Mutating a minibinder against a helix-turn-helix transcriptional regulator

The surface this binder covers on its target, a helix-turn-helix transcriptional regulator, is mostly helical, with a stretch of strand and some loop alongside. It is largely polar, mixing lysines, arginines and glutamines with a few acidic residues and leucines. All structures and binding effects described here are computed predictions, and none has been measured.

The target sequence: MDPTSTHFHVPIPQDQRDACLGPDGSVAHVSRVIRMIQGRWKLPILFRLYADPALRTLRMKRDLPGISQKMLTQHLRELAHDGLIERIDFAEKPLRVEYRLTEMGQALLPVLIAARSFSTRYSEQDRADDPSRRSLSRSLQSK

The starting binder, 72 residues long: GAERVLAILRSRGYHKTAELLEVYMDPEFPISPEEGVYEVRAIVAEDPEYADEQLSEEEWAELYAAAEEADQ

The two are predicted to dock like this:
């Protein structure tokens, strides 16, 4: 019997397991990462930059259909504030500004790839989104 | 300051431009109102979304002057 059939190995020392739930433990840290990438456009922007690491704002807007300039600018400022991207002002006239991933932003990519692999692995075998299962769940919630 | 710039933009129907400036005036990520006007001008000049909101040189000069006024 194989006792370790998990797809991920998390190297948590045995003597530190109880710290996992504390205010500076794994739950808190993973939750912070999730909050950094929440929002409709954060992941699309990040994945666009992973594909082409230095982009002018207008090119990025063109490649993200449906985003307004207001929303793009807002998300870029939030990502930069969180340290995932940086704004590069070439100090030219007319203004030339590009965005690129920081070292932190680059280091996030393996985390996002793992999340994609998780979703891909379980999407073909997952019946949780079956409409008949949703109907059953609603039936069980009625009084 | 920023409130005067926004009032000018809104009073003249430049609503999309005003909304973009509001992004820069977020107190969590403050930049000066002058820097905000500069950033907005550069974006609006190149983005077709703002083709119906092209300010004249005189209007931009007015916004810069309003931005330099002391905030309350």
């Amino acid at each position: 019997m194989d006792p370790t059939s998990t797809h991920f190995h998390v190297p948590i020392p045995q003597d530190q397991r109880d710290a996992c739930l504390g205010p500076d433990g794994s739950v808190a840290h993973v939750s912070r990462v999730i909050r950094m990438i929440q929002g409709r456009w954060k992941l699309p922007i990040l994945f666009r930059l992973y594909a082409d690491p230095a982009l002018r704002t207008l090119r990025m807007k063109r490649d993200l259909p449906g985003i307004s300039q207001k929303m793009l600018t807002q998300h870029l400022r939030e990502l930069a504030h969180d340290g995932l991207i940086e704004r590069i002002d070439f100090a030219e006239k007319p203004l030339r500004v590009e965005y690129r991933l920081t070292e932190m932003g680059q280091a996030l990519l393996p985390v996002l790839i793992a999340a994609r692999s998780f979703s891909t692995r379980y999407s073909e075998q997952d019946r949780a989104d079956d409409p008949s299962r949703r109907s059953l769940s609603r039936s069980l919630q009625s009084k | 300051g920023a409130e005067r710039v926004l009032a000018i933009l809104r009073s003249r129907g430049y609503h999309k431009t005003a909304e973009l400036l509001e992004v820069y005036m977020d107190p969590e990520f403050p930049i000066s109102p002058e820097e905000g006007v500069y950033e907005v001008r550069a974006i609006v000049a190149e983005d077709p979304e703002y083709a119906d909101e092209q300010l004249s040189e005189e209007e931009w000069a007015e916004l810069y002057a309003a931005a330099e006024e002391a905030d309350q």

The binder's helix 2 lies against the target helix bearing Gln69, Thr73 and Arg77, while its helix 3 reaches the target's Arg87 and Leu95. The loop after each helix adds further contacts. Each mutant is made from, and compared with, the best design so far, which I call the reference.

The first mutant, p.Val23Lys with p.Phe29Leu, seems to hurt predicted binding badly. In the reference, Val23 on helix 2 rests against the target's Lys70, Thr73 and Gln74, and the loop residue Phe29 covers its Arg77, Glu78 and His81. The mutant cannot be placed reliably. A new lysine near target Lys70 may be repelled, but the two mutations cannot be separated.

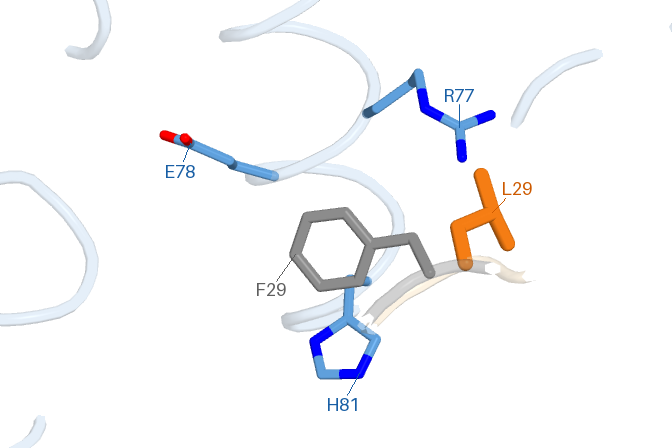
The p.Phe29Leu mutation, laid onto the reference pose, with the old side chain gray, the new one orange, and target Arg77, Glu78 and His81 blue. Throughout, dashed lines are the polar contacts of just the one model drawn; a bond that most other predictions lack is treated as absent in the text.

Should p.Glu49Phe and p.Tyr50Phe be made, recognition of the target is expected to deteriorate sharply. Both sit in the loop after helix 3. Glu49 forms a salt bridge with target Lys61 and a hydrogen bond to the backbone of target Gln69, a residue Tyr50 also leans on. Phenylalanine can make neither polar interaction, which may be why no convincing complex emerges.

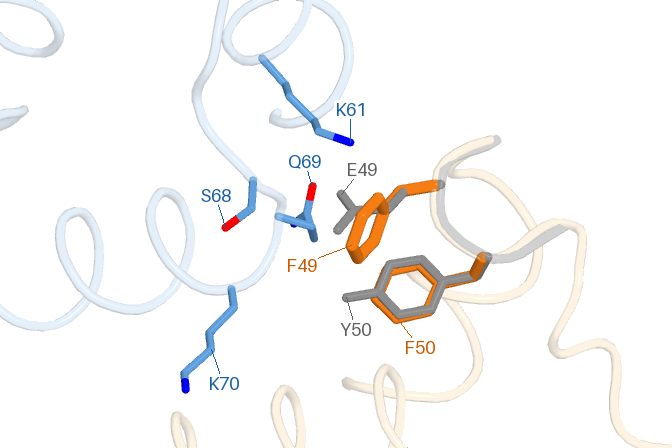
The p.Glu49Phe and p.Tyr50Phe mutations, overlaid on the reference pose beside target Lys61, Ser68, Gln69 and Lys70.

Let's talk about p.Asp47His with p.Tyr50His. The pair greatly weakens modelled binding. Asp47, in that same loop, touches target Leu58 and pairs with target Lys61. Histidine is bulkier and carries no negative charge, so the salt bridge is presumably lost, though the mutant's position is too uncertain to inspect.

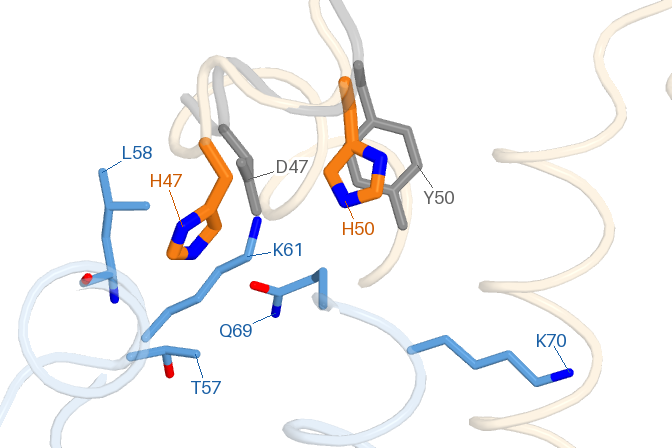
The p.Asp47His and p.Tyr50His mutations, overlaid on the reference pose near target Leu58, Lys61 and Gln69.

Introducing p.Val23Ile and p.Glu49Arg lowers predicted affinity steeply, leaving no dependable docking. Isoleucine only slightly enlarges the helix 2 contact, whereas arginine reverses the charge facing target Lys61. I suspect the reversal, although neither is tested alone.

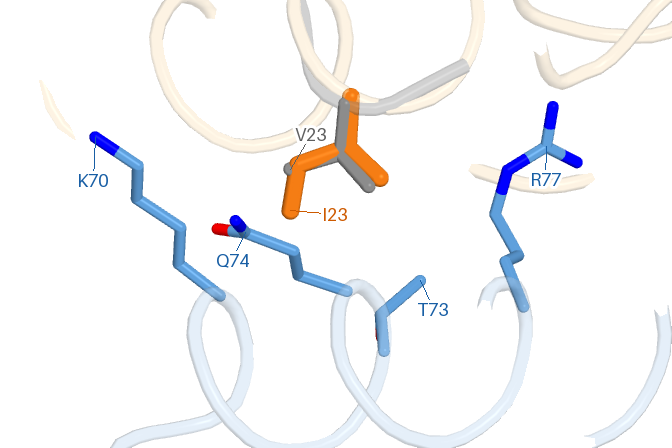
The p.Val23Ile mutation, overlaid on the reference pose with target Lys70, Thr73, Gln74 and Arg77.

The combination of p.Phe29Ile and p.Pro33Ala appears to help computed binding, and becomes the reference. Like the phenylalanine, Ile29 makes a backbone hydrogen bond with target Arg77 and lies against Arg77, Glu78 and His81, so a ring looks unnecessary. Position 33, in helix 3, has no lasting target contact as either residue. These contacts do not explain the gain.

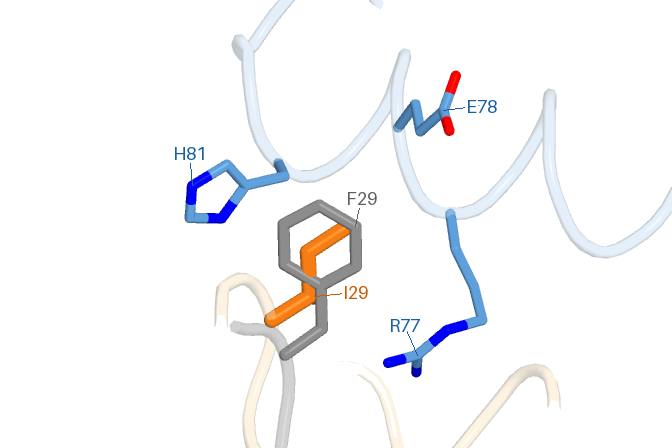
The p.Phe29Ile mutation with target Arg77, Glu78 and His81.

If p.Tyr24Leu and p.Glu46Lys are made, predicted recognition becomes far poorer. In the reference, Tyr24 on helix 2 lies across target Thr73 and Arg77, while Glu46 on helix 3 forms a salt bridge with target Arg56 and touches Leu58. The mutant finds no clear binding mode. Losing the ring, setting lysine against arginine, or both could be responsible.

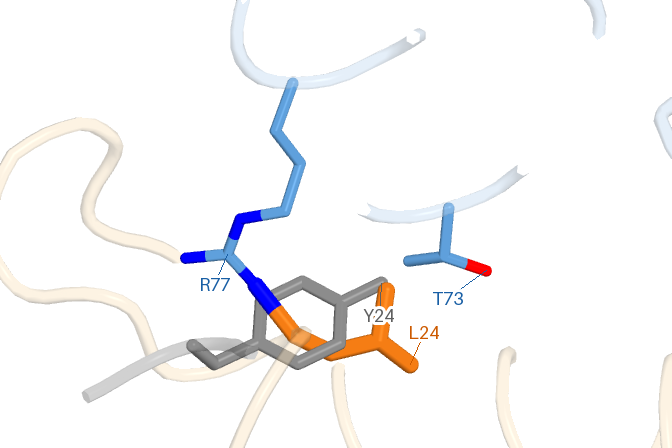
The p.Tyr24Leu mutation with target Thr73 and Arg77.

Consider p.Glu46Gly with p.Glu49Pro. Together they severely damage modelled binding, and the binder's placement becomes unreliable. The acidic partners of target Arg56 and Lys61 are both removed. Glycine also tends to loosen a helix and proline restricts a loop, so the local backbone may suffer too.

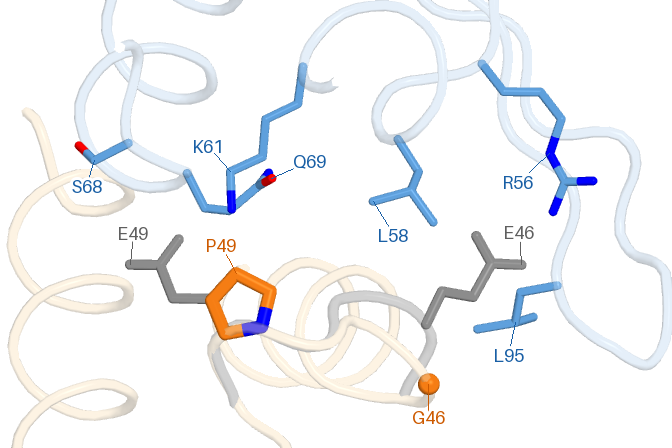
The p.Glu46Gly and p.Glu49Pro mutations, overlaid on the reference pose near target Arg56, Leu58, Lys61 and Gln69.

Putting p.Glu46Met and p.Asp47Ser into the binder greatly decreases its expected affinity. Methionine could still lie against target Leu58, but neither new side chain can replace the salt bridges to target Arg56 and Lys61. With no trustworthy complex to examine, I can only infer that this basic patch needs acidic partners.

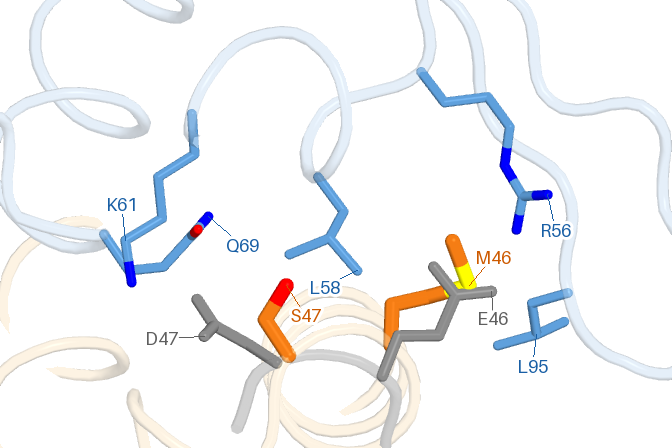
The p.Glu46Met and p.Asp47Ser mutations, overlaid on the reference pose near target Arg56, Leu58 and Lys61.

The single mutation p.Glu34Arg seems to help predicted binding, and is carried forward. Neither glutamate nor arginine at this helix 3 position holds a contact with the target. The gain belongs to this mutation, but its cause is unclear; altered charge balance or helix stability is possible.

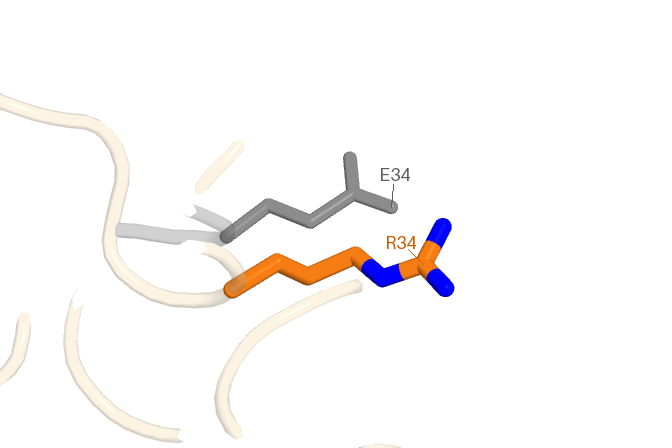
The p.Glu34Arg mutation, with no target residue near enough to draw.

Should p.Ala42Trp be made, recognition is predicted to continue about as before. Ala42 on helix 3 meets target Leu95, and tryptophan keeps that contact while reaching the neighbouring Pro94. There appears to be room for a large ring but little reward for it, and the reference keeps alanine.

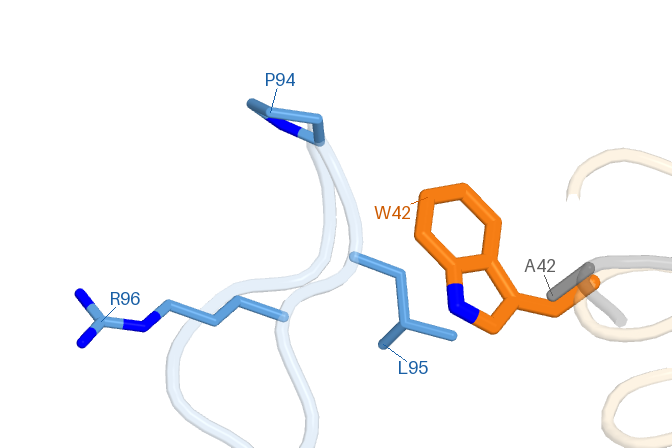
The p.Ala42Trp mutation with target Pro94, Leu95 and Arg96.

Now take p.Glu28Lys with p.Glu39Gln. This mutant improves computed binding and becomes the reference. In the loop after helix 2, Glu28 only grazes target His81, whereas Lys28 makes a backbone hydrogen bond with it. On helix 3, Gln39 stays against target Arg87 but gives up glutamate's salt bridge. The new hydrogen bond may outweigh that loss, though either mutation could supply the benefit.

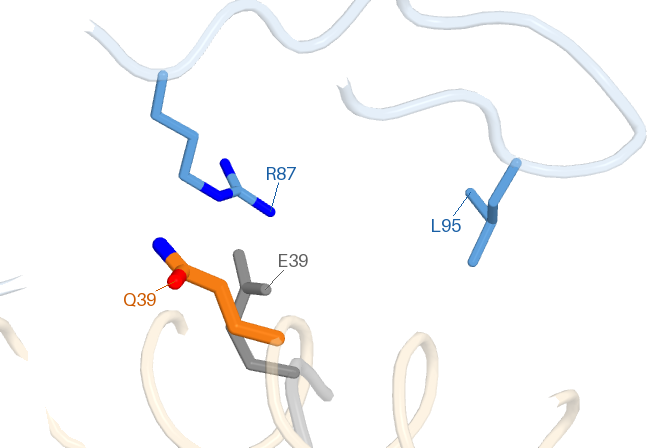
The p.Glu39Gln mutation with target Arg87 and Leu95.

Introducing p.Glu19Tyr and p.Val23Glu cuts predicted affinity heavily. On helix 2 of the reference, Glu19 just brushes target Lys70, and Val23 sits against target Thr73 and Gln74. The mutant has no well-defined docking. Partly burying a charge at position 23 may be costly, which would also fit the earlier lysine, but each comes with another mutation.

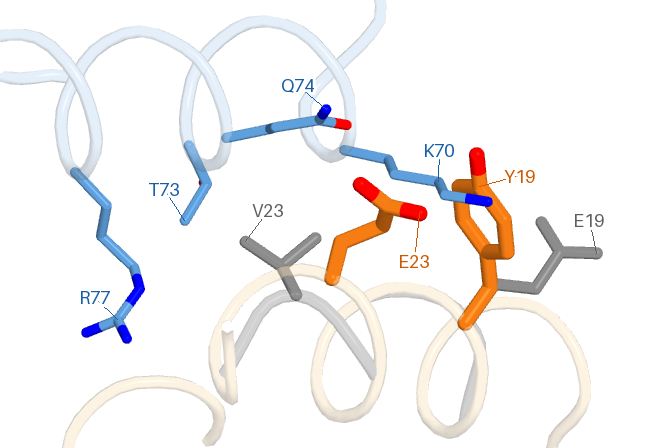
The p.Glu19Tyr and p.Val23Glu mutations, overlaid on the reference pose with target Lys70, Thr73, Gln74 and Arg77.

The pairing of p.Glu19Asp and p.Ile31Leu seems to matter little for modelled binding. Asp19 settles more fully against target Lys70, while Leu31, in the loop, skims target Arg77 as isoleucine does. Both preserve the chemistry of peripheral positions, which probably explains the tolerance. Neither is kept.

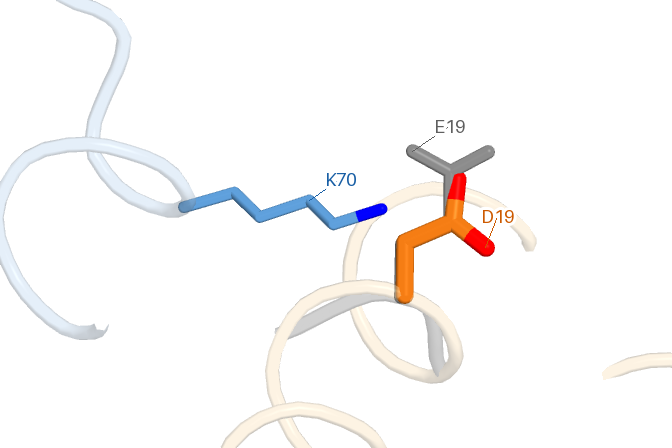
The p.Glu19Asp mutation with target Lys70.

If p.Tyr24His is made, recognition is expected to fall off markedly. His24 still touches target Arg77 and even hydrogen-bonds to it, but loses tyrosine's contact with target Thr73. Elsewhere, binder Pro48 comes against target Leu58, and binder Lys28 loses its bond with target His81. I infer that tyrosine's larger ring helps seat the binder, consistent with the earlier leucine mutant.

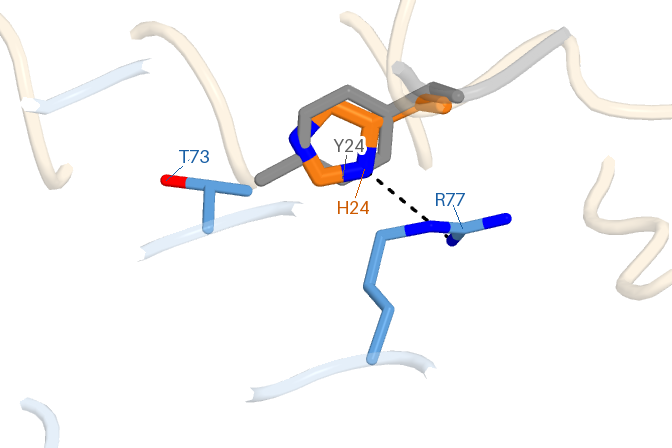
The p.Tyr24His mutation with target Thr73 and Arg77.

Let's turn to p.Gln39Trp with p.Ile43Val. These helix 3 mutations hurt predicted binding considerably. Trp39 keeps target Arg87 and adds Val97, and Val43 still meets target Gln69. Binder Tyr24 gains a backbone hydrogen bond with target Arg77, and binder Asp26 escapes the like charge of target Glu78. However, the binder loses the bond from Lys28 to target His81 and the contact of Ile29 with target Glu78. The altered bulk may shift the binder and loosen that loop.

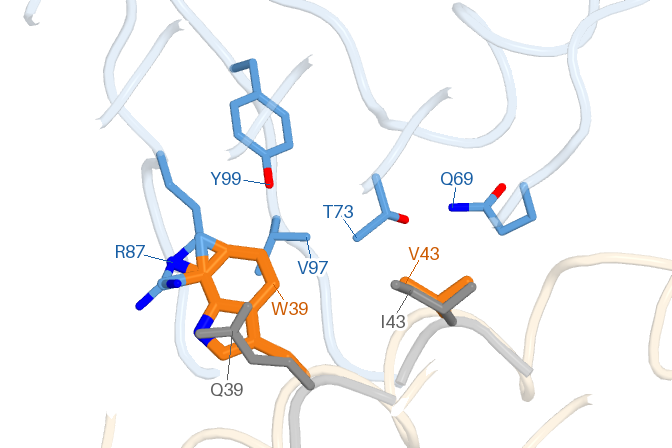
The p.Gln39Trp and p.Ile43Val mutations with target Gln69, Thr73, Arg87, Val97 and Tyr99.

Bringing in p.Leu20Ala and p.Gln39Glu strongly reduces computed affinity, and no reliable complex results. In the reference, Leu20 on helix 2 lies against target Gln69 and Thr73, and Gln39 against target Arg87. Earlier references dock with glutamate at 39, so the gap left by shortening Leu20 is the likelier cause, though it is not isolated.

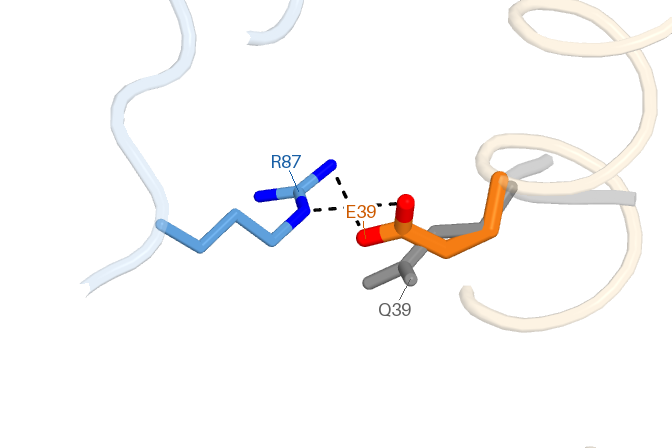
The p.Gln39Glu mutation with target Arg87.

The best design overall carries p.Glu28Lys, p.Phe29Ile, p.Pro33Ala, p.Glu34Arg and p.Glu39Gln. It is predicted to bind far better than the start, and its interface is modelled with confidence.

Its sequence: GAERVLAILRSRGYHKTAELLEVYMDPKIPISAREGVYQVRAIVAEDPEYADEQLSEEEWAELYAAAEEADQ

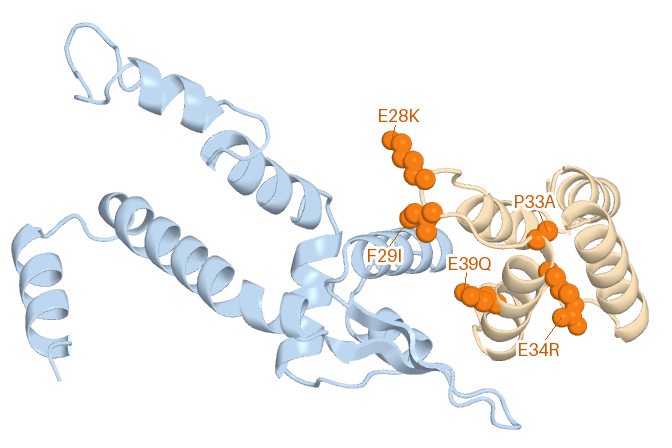
The final complex, with the target pale blue, the binder pale orange, and side chains that differ from the start as orange spheres.

Against this target, the predictions favor a largely hydrophobic face on binder helix 2, with Leu20, Val23 and Tyr24 covering the target helix from Gln69 to Arg77; the evidence is most direct for the tyrosine. They favor a following loop held against target Arg77 and His81, here by Lys28 and the branched, nonpolar Ile29. On binder helix 3, Tyr38 and Ala42 cover target Leu95, Ile43 meets target Gln69, and neutral Gln39 suffices beside target Arg87, while Arg34 helps without steady contact. They also favor acidic Asp47 and Glu49 facing target Lys61, and perhaps Glu46, although its salt bridge is not a steady feature of the final model. With the caution that most mutations come in pairs, they disfavor removing those acids, charging position 23, and shrinking positions 20 or 24. Extra bulk on helix 3 adds contacts without any predicted gain.